Q: What is the target?

A: It is a protein annotated as an antibiotic biosynthesis monooxygenase, from Labrenzia sp. VG12, possibly just one domain of it. The site is a mostly helical surface with loops alongside.

Q: Here is the target sequence: MFAVTVLFQIKEGQMDAFMPLMIDNAQASMRLEPGCRQFDVCCDAARPHDVFLYEIYDDEAAFKAHLQTAHFLSFDAAVADMIREKTVRTYLQVAQ

And here is the starting design, a 76-residue minibinder: MYDLKELLKGLSQQEREAVRYFLENNGQDVEVVEEDGTLHIFILGASPETLRRILRRLRRFIRAIRRWFRARRAAQ

Predicted structure:
């Protein structure tokens, strides 16, 4: 398994526009990508501009395939101007 | 042509924009008419089987975004 974490820090006033698009991308990833095992979208009121993603793929190749999907590319383009900062980390080992 | 009036009932303009985005990303031809600041959305040319599948996915999507907005308002 291959894990990906993403922390989005969303621009002031953009969360309400961002989250529906994020939810669509998460649901599309789970439905359309056989190599996507888990895609969680996490929020907390204590950090009202943060959106944290926890994603599990079959392997790194499955994650790279995700980056080429129509739903990811559409999402990425649509939200580009809403994001203040994006931090991505990857993990080669997942224990469950 | 399928009128989404009932599914869109009670949704904000921002939520209606999200539905439009969802349908376009799922390869559906849509007609959008704005009347008095409200978006009206129609699915064009879908077979009964395709329509059934898309409406099921759309209902799940709408439920998720409404849950998020309710939680956000409760935290304010």
């Amino acid at each position: 398994m291959f894990a990906v974490t993403v922390l989005f820090q969303i621009k002031e006033g953009q969360m309400d526009a961002f989250m529906p698009l994020m939810i669509d991308n998460a649901q599309a990833s789970m439905r359309l990508e056989p190599g996507c095992r888990q895609f969680d979208v996490c929020c907390d009121a204590a950090r009202p501009h943060d959106v944290f993603l926890y994603e599990i793929y079959d392997d790194e190749a499955a994650f790279k395939a995700h980056l080429q999907t129509a739903h990811f590319l559409s999402f990425d383009a649509a939200v580009a101007d809403m994001i203040r900062e994006k931090t991505v980390r990857t993990y080669l080992q997942v224990a469950q | 042509m399928y009128d989404l009036k009932e599914l869109l009932k009670g949704l904000s303009q921002q939520e209606r924009e999200a539905v439009r985005y969802f349908l376009e990303n799922n390869g559906q031809d849509v007609e959008v008419v704005e009347e008095d600041g409200t978006l009206h959305i129609f699915i064009l040319g879908a077979s009964p089987e395709t329509l059934r599948r898309i409406l099921r996915r759309l209902r799940r999507f709408i439920r998720a975004i409404r849950r998020w907005f309710r939680a956000r308002r409760a935290a304010q």

How do they meet?

A: Every structure and binding verdict here is computed, with modelled interfaces scored in place of measurements. On the binder's first helix, Q14 rests against target D16, A18 against P20, and Y21 against L21 and D24. Binder Y21 also hydrogen-bonds to target S74 and the F75 backbone, and N25 to D24 and S74. On the second helix, F61, I65, W68 and F69 cover target M15, D16, M19, P20, I23 and D24. Binder R57 lies by target R31, and R72 forms a salt bridge with D16.

Q: What does the binder mutation R60T do?

A: Predicted affinity falls. Arginine and threonine at this second-helix position both only graze target Q27, so the local contacts explain little. Elsewhere, binder Y21 loses its packing against target D24. The starting design remains the current lead.

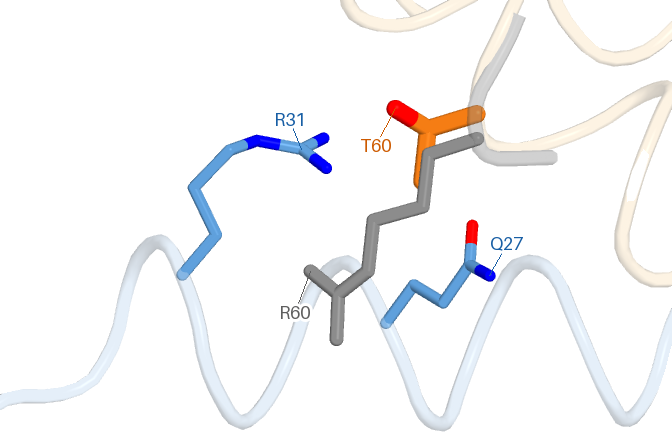
R60T near target Q27 and R31, with the old side chain gray, the new one orange and target residues blue. The close-ups each come from a single predicted structure, whose polar contacts are dashed; the text goes by what most predictions agree on, which may be fewer bonds.

Q: What about R57D, on the same helix?

A: This mutant is expected to be a stronger binder. The arginine puts a positive charge beside the target's own positive R31. Aspartate keeps the packing and forms a salt bridge, so the gain probably comes from turning repulsion into attraction. The current lead now carries R57D.

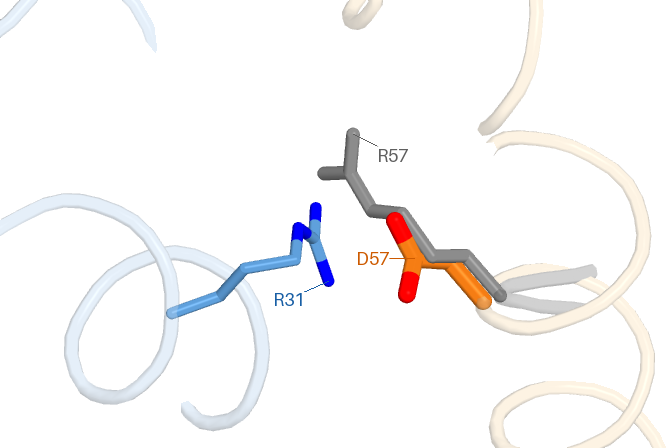
R57D beside target R31.

Q: How do A64P and F69L fare together?

A: The modelled interaction gets much weaker, and no reliable pose emerges. In the current lead, A64 skims target I23 and Q27, while F69 lies against D16 and P20. Proline can disrupt a helix and leucine offers less surface than phenylalanine, but either could be responsible.

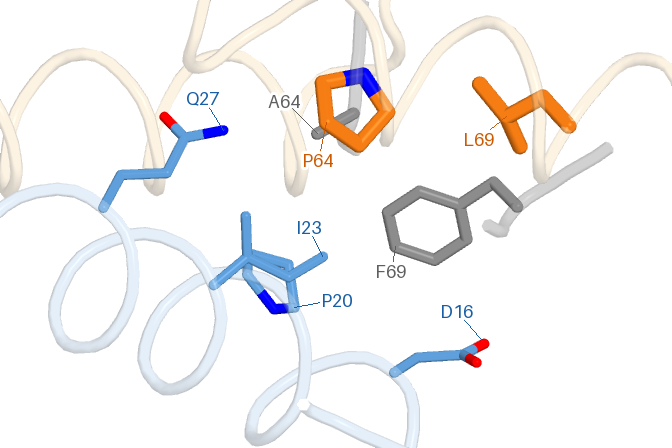
A64P and F69L overlaid on the earlier design's pose, with target D16, P20, I23 and Q27.

Q: And W68L?

A: Predicted affinity falls steeply, leaving the binder's placement uncertain. The tryptophan spans target M15, D16 and M19. Methionines pack well against aromatic faces, and leucine, though hydrophobic, is probably too small to cover this patch.

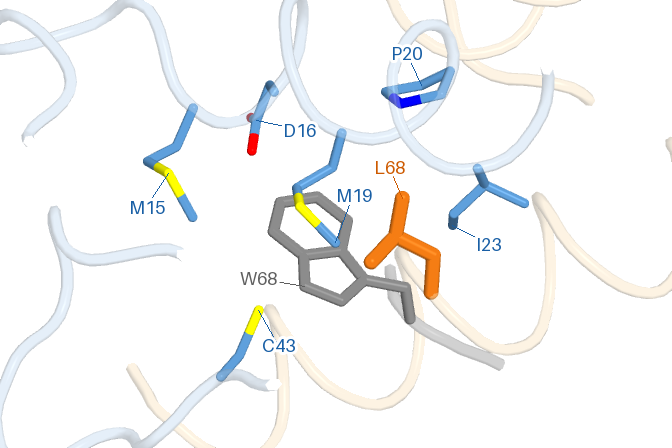
W68L overlaid on the earlier design's pose, with target M15, D16, M19, P20, I23 and C43.

Q: What happens with A18V and R60K?

A: The mutant is inferior by the score. Valine sits against target P20 as alanine does, and lysine lies along Q27 as arginine does in the current lead. With the same partners on both sides, the contacts give no explanation.

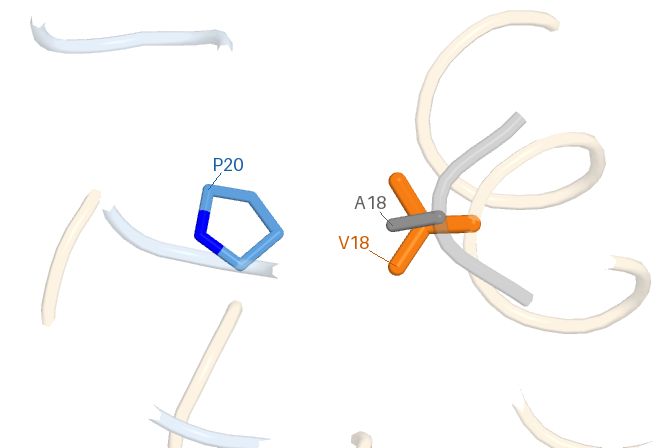
A18V beside target P20.

Q: How about F22W with F61Y?

A: The modelled interaction gets stronger. On the first helix, F22 only brushes target D24 and R31, whereas the larger tryptophan settles against D24. On the second, tyrosine keeps phenylalanine's packing on I23 and D24, and its contact with P20 becomes a hydrogen bond to the backbone. Either may help, and both join R57D in the current lead.

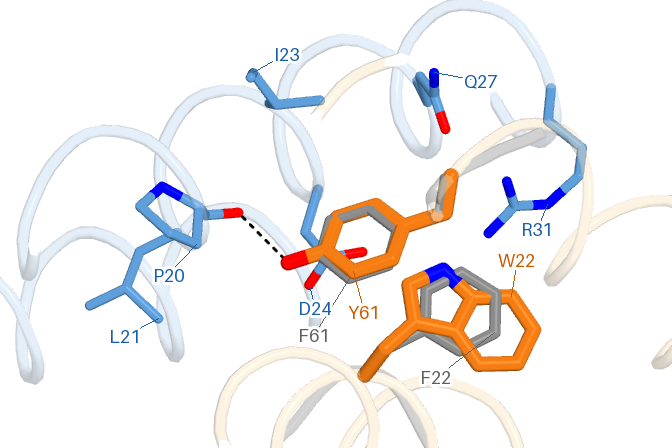
F61Y and F22W with target P20, L21, I23, D24, Q27 and R31.

Q: What comes of W68Y and R72F?

A: A weaker binder is expected. Tyrosine retains the contacts with target M15, D16 and M19 and adds a hydrogen bond to D16. Phenylalanine gives up the arginine's salt bridge with D16, lying instead against M15 and loop residues C43, D44, A45 and P48. Binder A64 also settles onto target I23. The lost charge pair may outweigh this extra contact, though neither mutation is isolated.

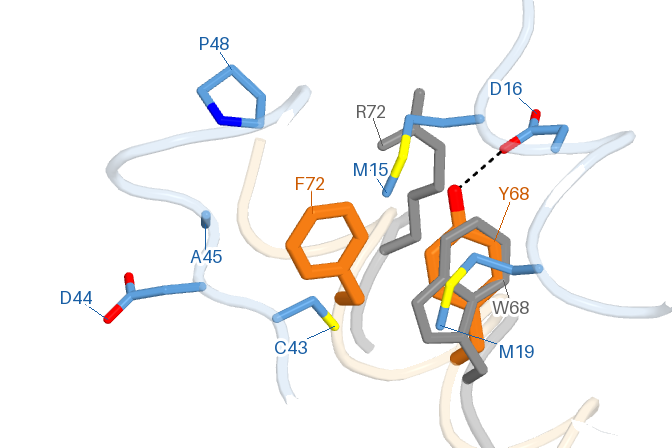
W68Y and R72F with target M15, D16, M19, C43, D44, A45 and P48.

Q: What if Y61L is paired with F69L?

A: The mutant is far inferior by the score, with no dependable pose. Both aromatic rings touch target P20 in the current lead, and leucine cannot make Y61's backbone hydrogen bond. Losing both plausibly undermines the central packing, but their shares cannot be separated.

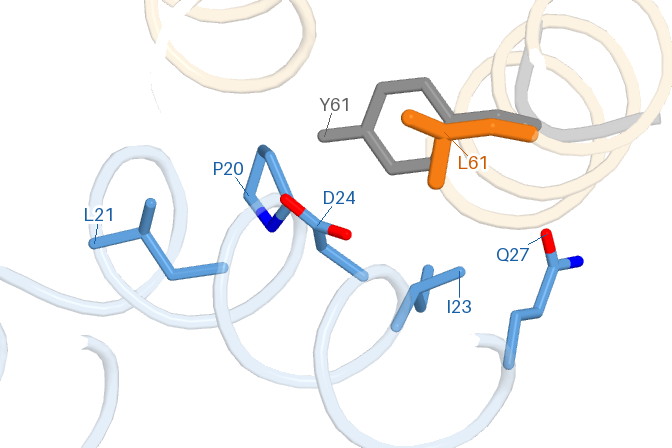
Y61L with target P20, L21, I23, D24 and Q27.

Q: And R60N with A64S?

A: Predicted affinity falls. Asparagine hardly reaches target Q27, against which the arginine packs. Serine hydrogen-bonds to Q27, and binder Y61 gains packing on target P20. The new hydrogen bond may not repay the lost contact, since polar groups must give up water to pair.

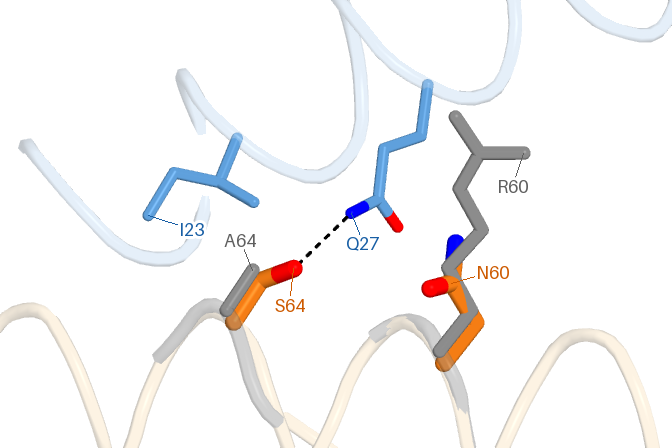
A64S and R60N near target I23 and Q27.

Q: What does Y61E do?

A: The modelled interaction gets far weaker, and the complex has no trustworthy arrangement. Tyrosine packs against target I23 and D24 and bonds to the P20 backbone. Glutamate removes the ring and would bring negative charge near acidic D24, both likely penalties.

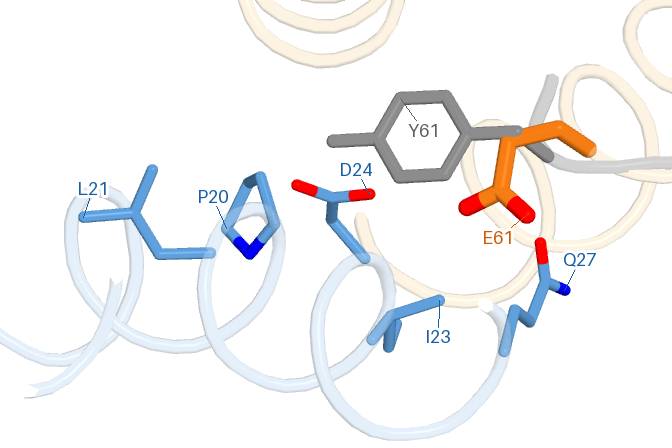
Y61E overlaid on the earlier design's pose, with target P20, L21, I23, D24 and Q27.

Q: How does R60N behave by itself?

A: Predicted affinity is essentially unchanged, so the current lead stays. Packing on target Q27 gives way to a backbone hydrogen bond with that residue, while binder Q14 and Y61 gain packing on target D16 and P20, respectively. Arginine thus seems replaceable here, although threonine fares worse in the starting design.

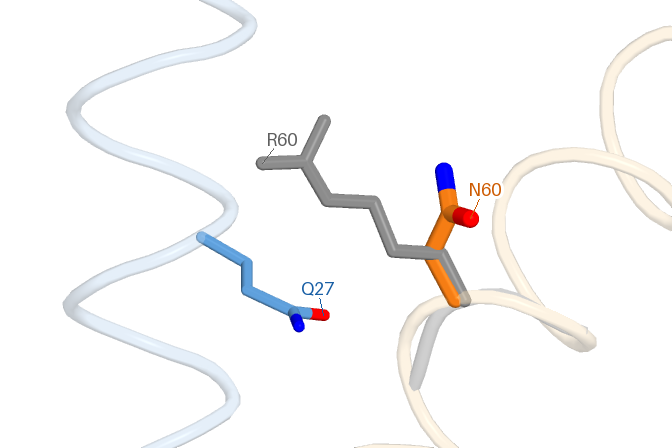
R60N beside target Q27.

Q: And R60N combined with W68Y?

A: This mutant is expected to be a weaker binder. N60 again makes the backbone hydrogen bond with target Q27, and binder A64 gains packing on I23. Y68 bonds to target D16 and packs on D16, M19 and C43, but loses tryptophan's contact with M15. Since R60N alone is neutral, the tyrosine or the combination is the likely cause.

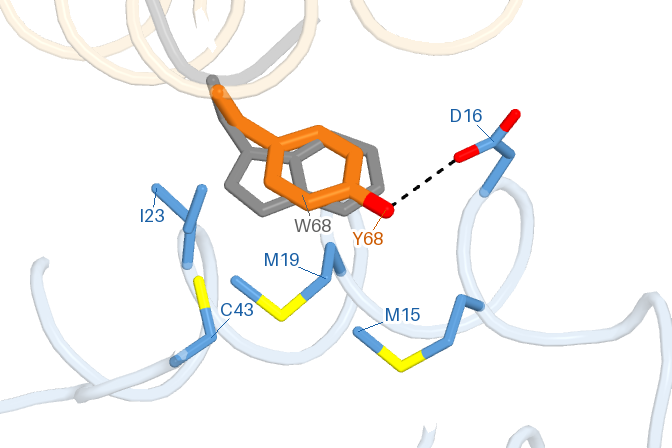
W68Y with target M15, D16, M19, I23 and C43.

Q: What about A64S with W68Y?

A: The modelled interaction stays about as strong, and the current lead is retained. Where alanine merely skims the target, serine packs on I23 and hydrogen-bonds to Q27. Y68 again bonds to target D16, packs on D16 and M19, and misses M15. Serine may offset a cost of the smaller ring, but it also appears in an inferior mutant with R60N, so its value seems to depend on its neighbours.

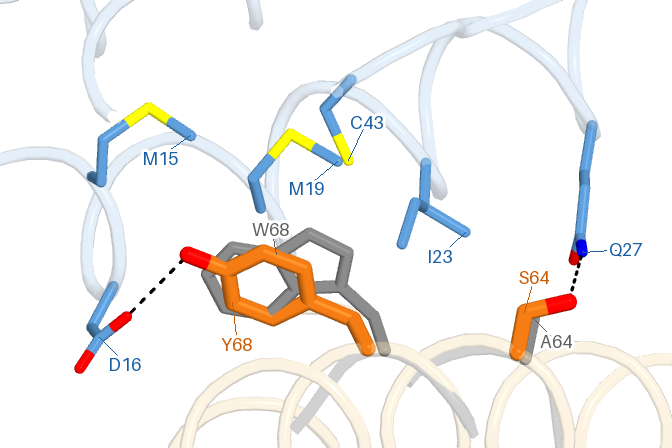
W68Y and A64S with target M15, D16, M19, I23, Q27 and C43.

Q: What is the effect of F69S?

A: It is inferior by the score. Phenylalanine covers target D16 and P20, while serine keeps no lasting contact, and binder I65 loses target I23. Binder Q14, Y61 and A64 gain some packing, but apparently too little to replace the ring.

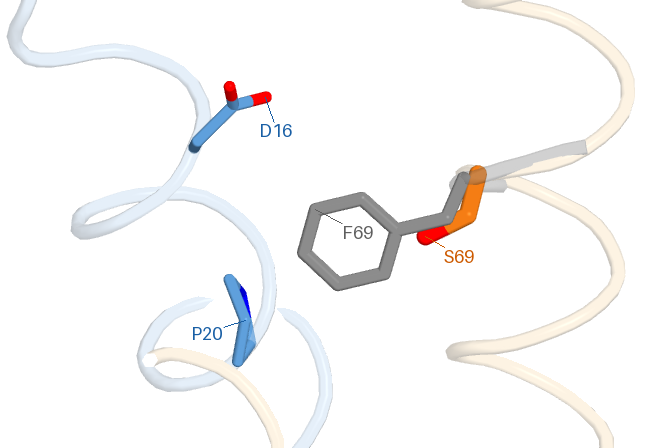
F69S near target D16 and P20.

Q: How do N26I and D57E fare?

A: Predicted affinity falls. In the current lead, N26 on the first helix hydrogen-bonds to target D24 and R31, whereas isoleucine has no polar side-chain group and makes no persistent contact. E57 preserves the packing and salt bridge with R31, and binder Q14 picks up target D16. The lost hydrogen bonds are the likelier cause, though the longer glutamate could contribute.

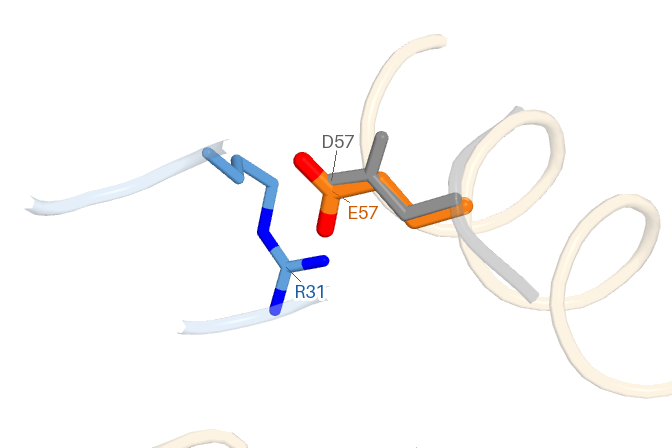
D57E beside target R31.

Q: And D57G with F69M?

A: The mutant is expected to be a much weaker binder. Glycine abandons the salt bridge with target R31 and tends to loosen helices. Methionine fails to hold phenylalanine's place on target D16 and P20. Binder Q14 gains packing on D16, but losing contacts at both ends of the second helix's binding face probably dominates.

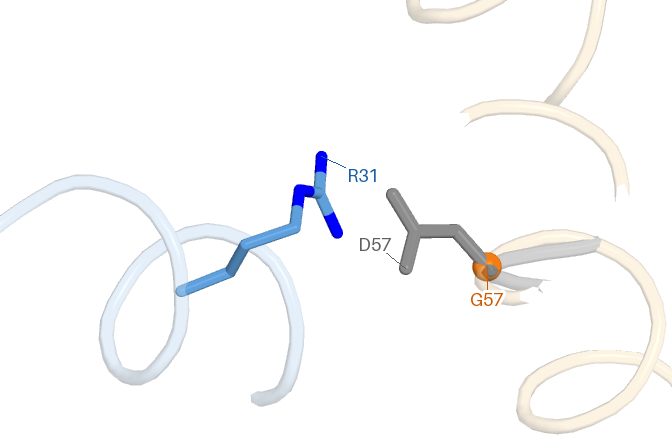
D57G near target R31.

Q: What happens with Y61R?

A: Predicted affinity falls sharply, and the pose becomes unreliable. Arginine might seem a match for target D24, but it gives up the ring that lies over I23 and D24. With glutamate also faring badly, the position appears to need aromatic packing more than either charge.

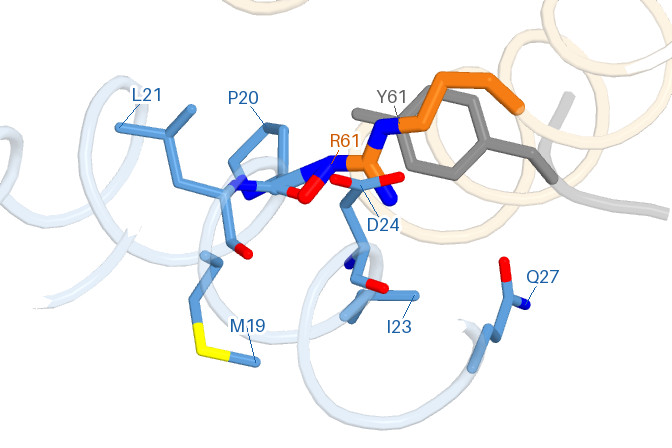
Y61R with target M19, P20, L21, I23, D24 and Q27.

Q: What about A18V with A64K?

A: The modelled interaction gets much weaker, with no convincing placement. A18 sits against target P20, and A64 faces I23 and Q27. Larger side chains could crowd these spots. A18V also occurs in the less damaging mutant with R60K, which casts suspicion on the lysine at 64 without isolating it.

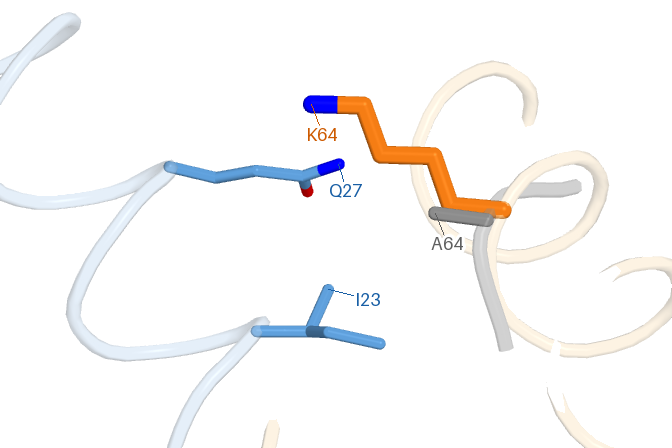
A64K overlaid on the earlier design's pose, with target I23 and Q27.

Q: How do Y21H and Y61H do?

A: They are far inferior by the score, and no pose can be trusted. In the current lead, Y21 packs on target L21 and bonds to S74, while Y61 engages P20, I23 and D24. Histidine is aromatic but shorter and more polar, so it may reproduce neither the packing nor the hydroxyl's reach. The loss cannot be assigned to one position.

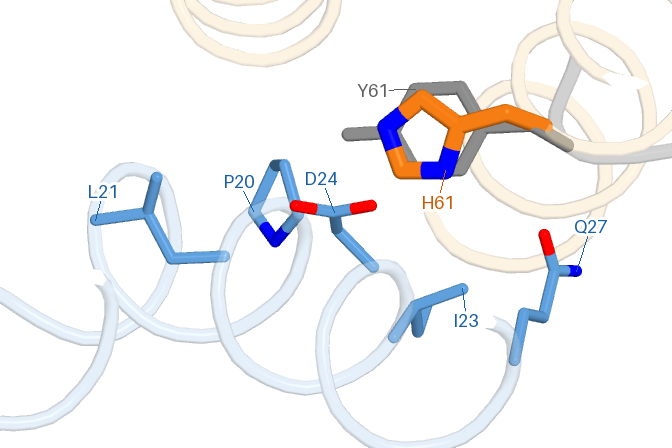
Y61H with target P20, L21, I23, D24 and Q27.

Q: Which design comes out best overall?

A: The one carrying R57D, F22W and F61Y. It is expected to be a stronger binder than the start, and its interface is predicted with confidence.

Its sequence is: MYDLKELLKGLSQQEREAVRYWLENNGQDVEVVEEDGTLHIFILGASPETLRRILRDLRRYIRAIRRWFRARRAAQ

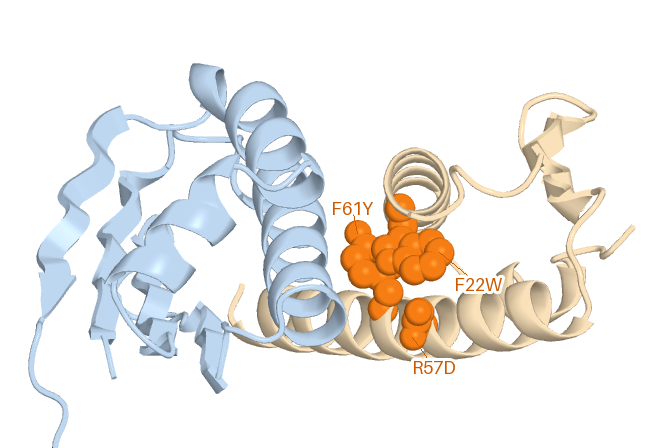
The final complex, with the target pale blue, the binder pale orange and side chains that differ from the start as orange spheres.

Q: What does this target want from a binder?

A: The predictions favor aromatic and hydrophobic cover over the target helix from M15 to D24. Binder Y61 supplies a ring and a hydrogen bond to the P20 backbone, W68 covers the methionines, and F69 and I65 pack around P20. On the first helix, Y21 and W22 lie against target L21 and D24, respectively.

Around that core, they favor complementary polar groups: aspartate at binder 57 facing target R31, arginine at 72 facing D16, N26 bonding to D24 and R31, and Y21 and N25 reaching S74. Alanine appears to suit 18 and 64, while 60 accepts arginine or asparagine. Support for 18, 21, 22, 26, 64 and 72 comes from paired mutations, and for 25 and 65 from contacts alone.

The predictions argue against positive charge opposite target R31, either charge at binder 61, and small or aliphatic replacements for the rings at 68 and 69. Proline or lysine at 64 also looks risky. Extra contacts alone do not raise predicted affinity, especially when an existing salt bridge or aromatic contact is given up for them.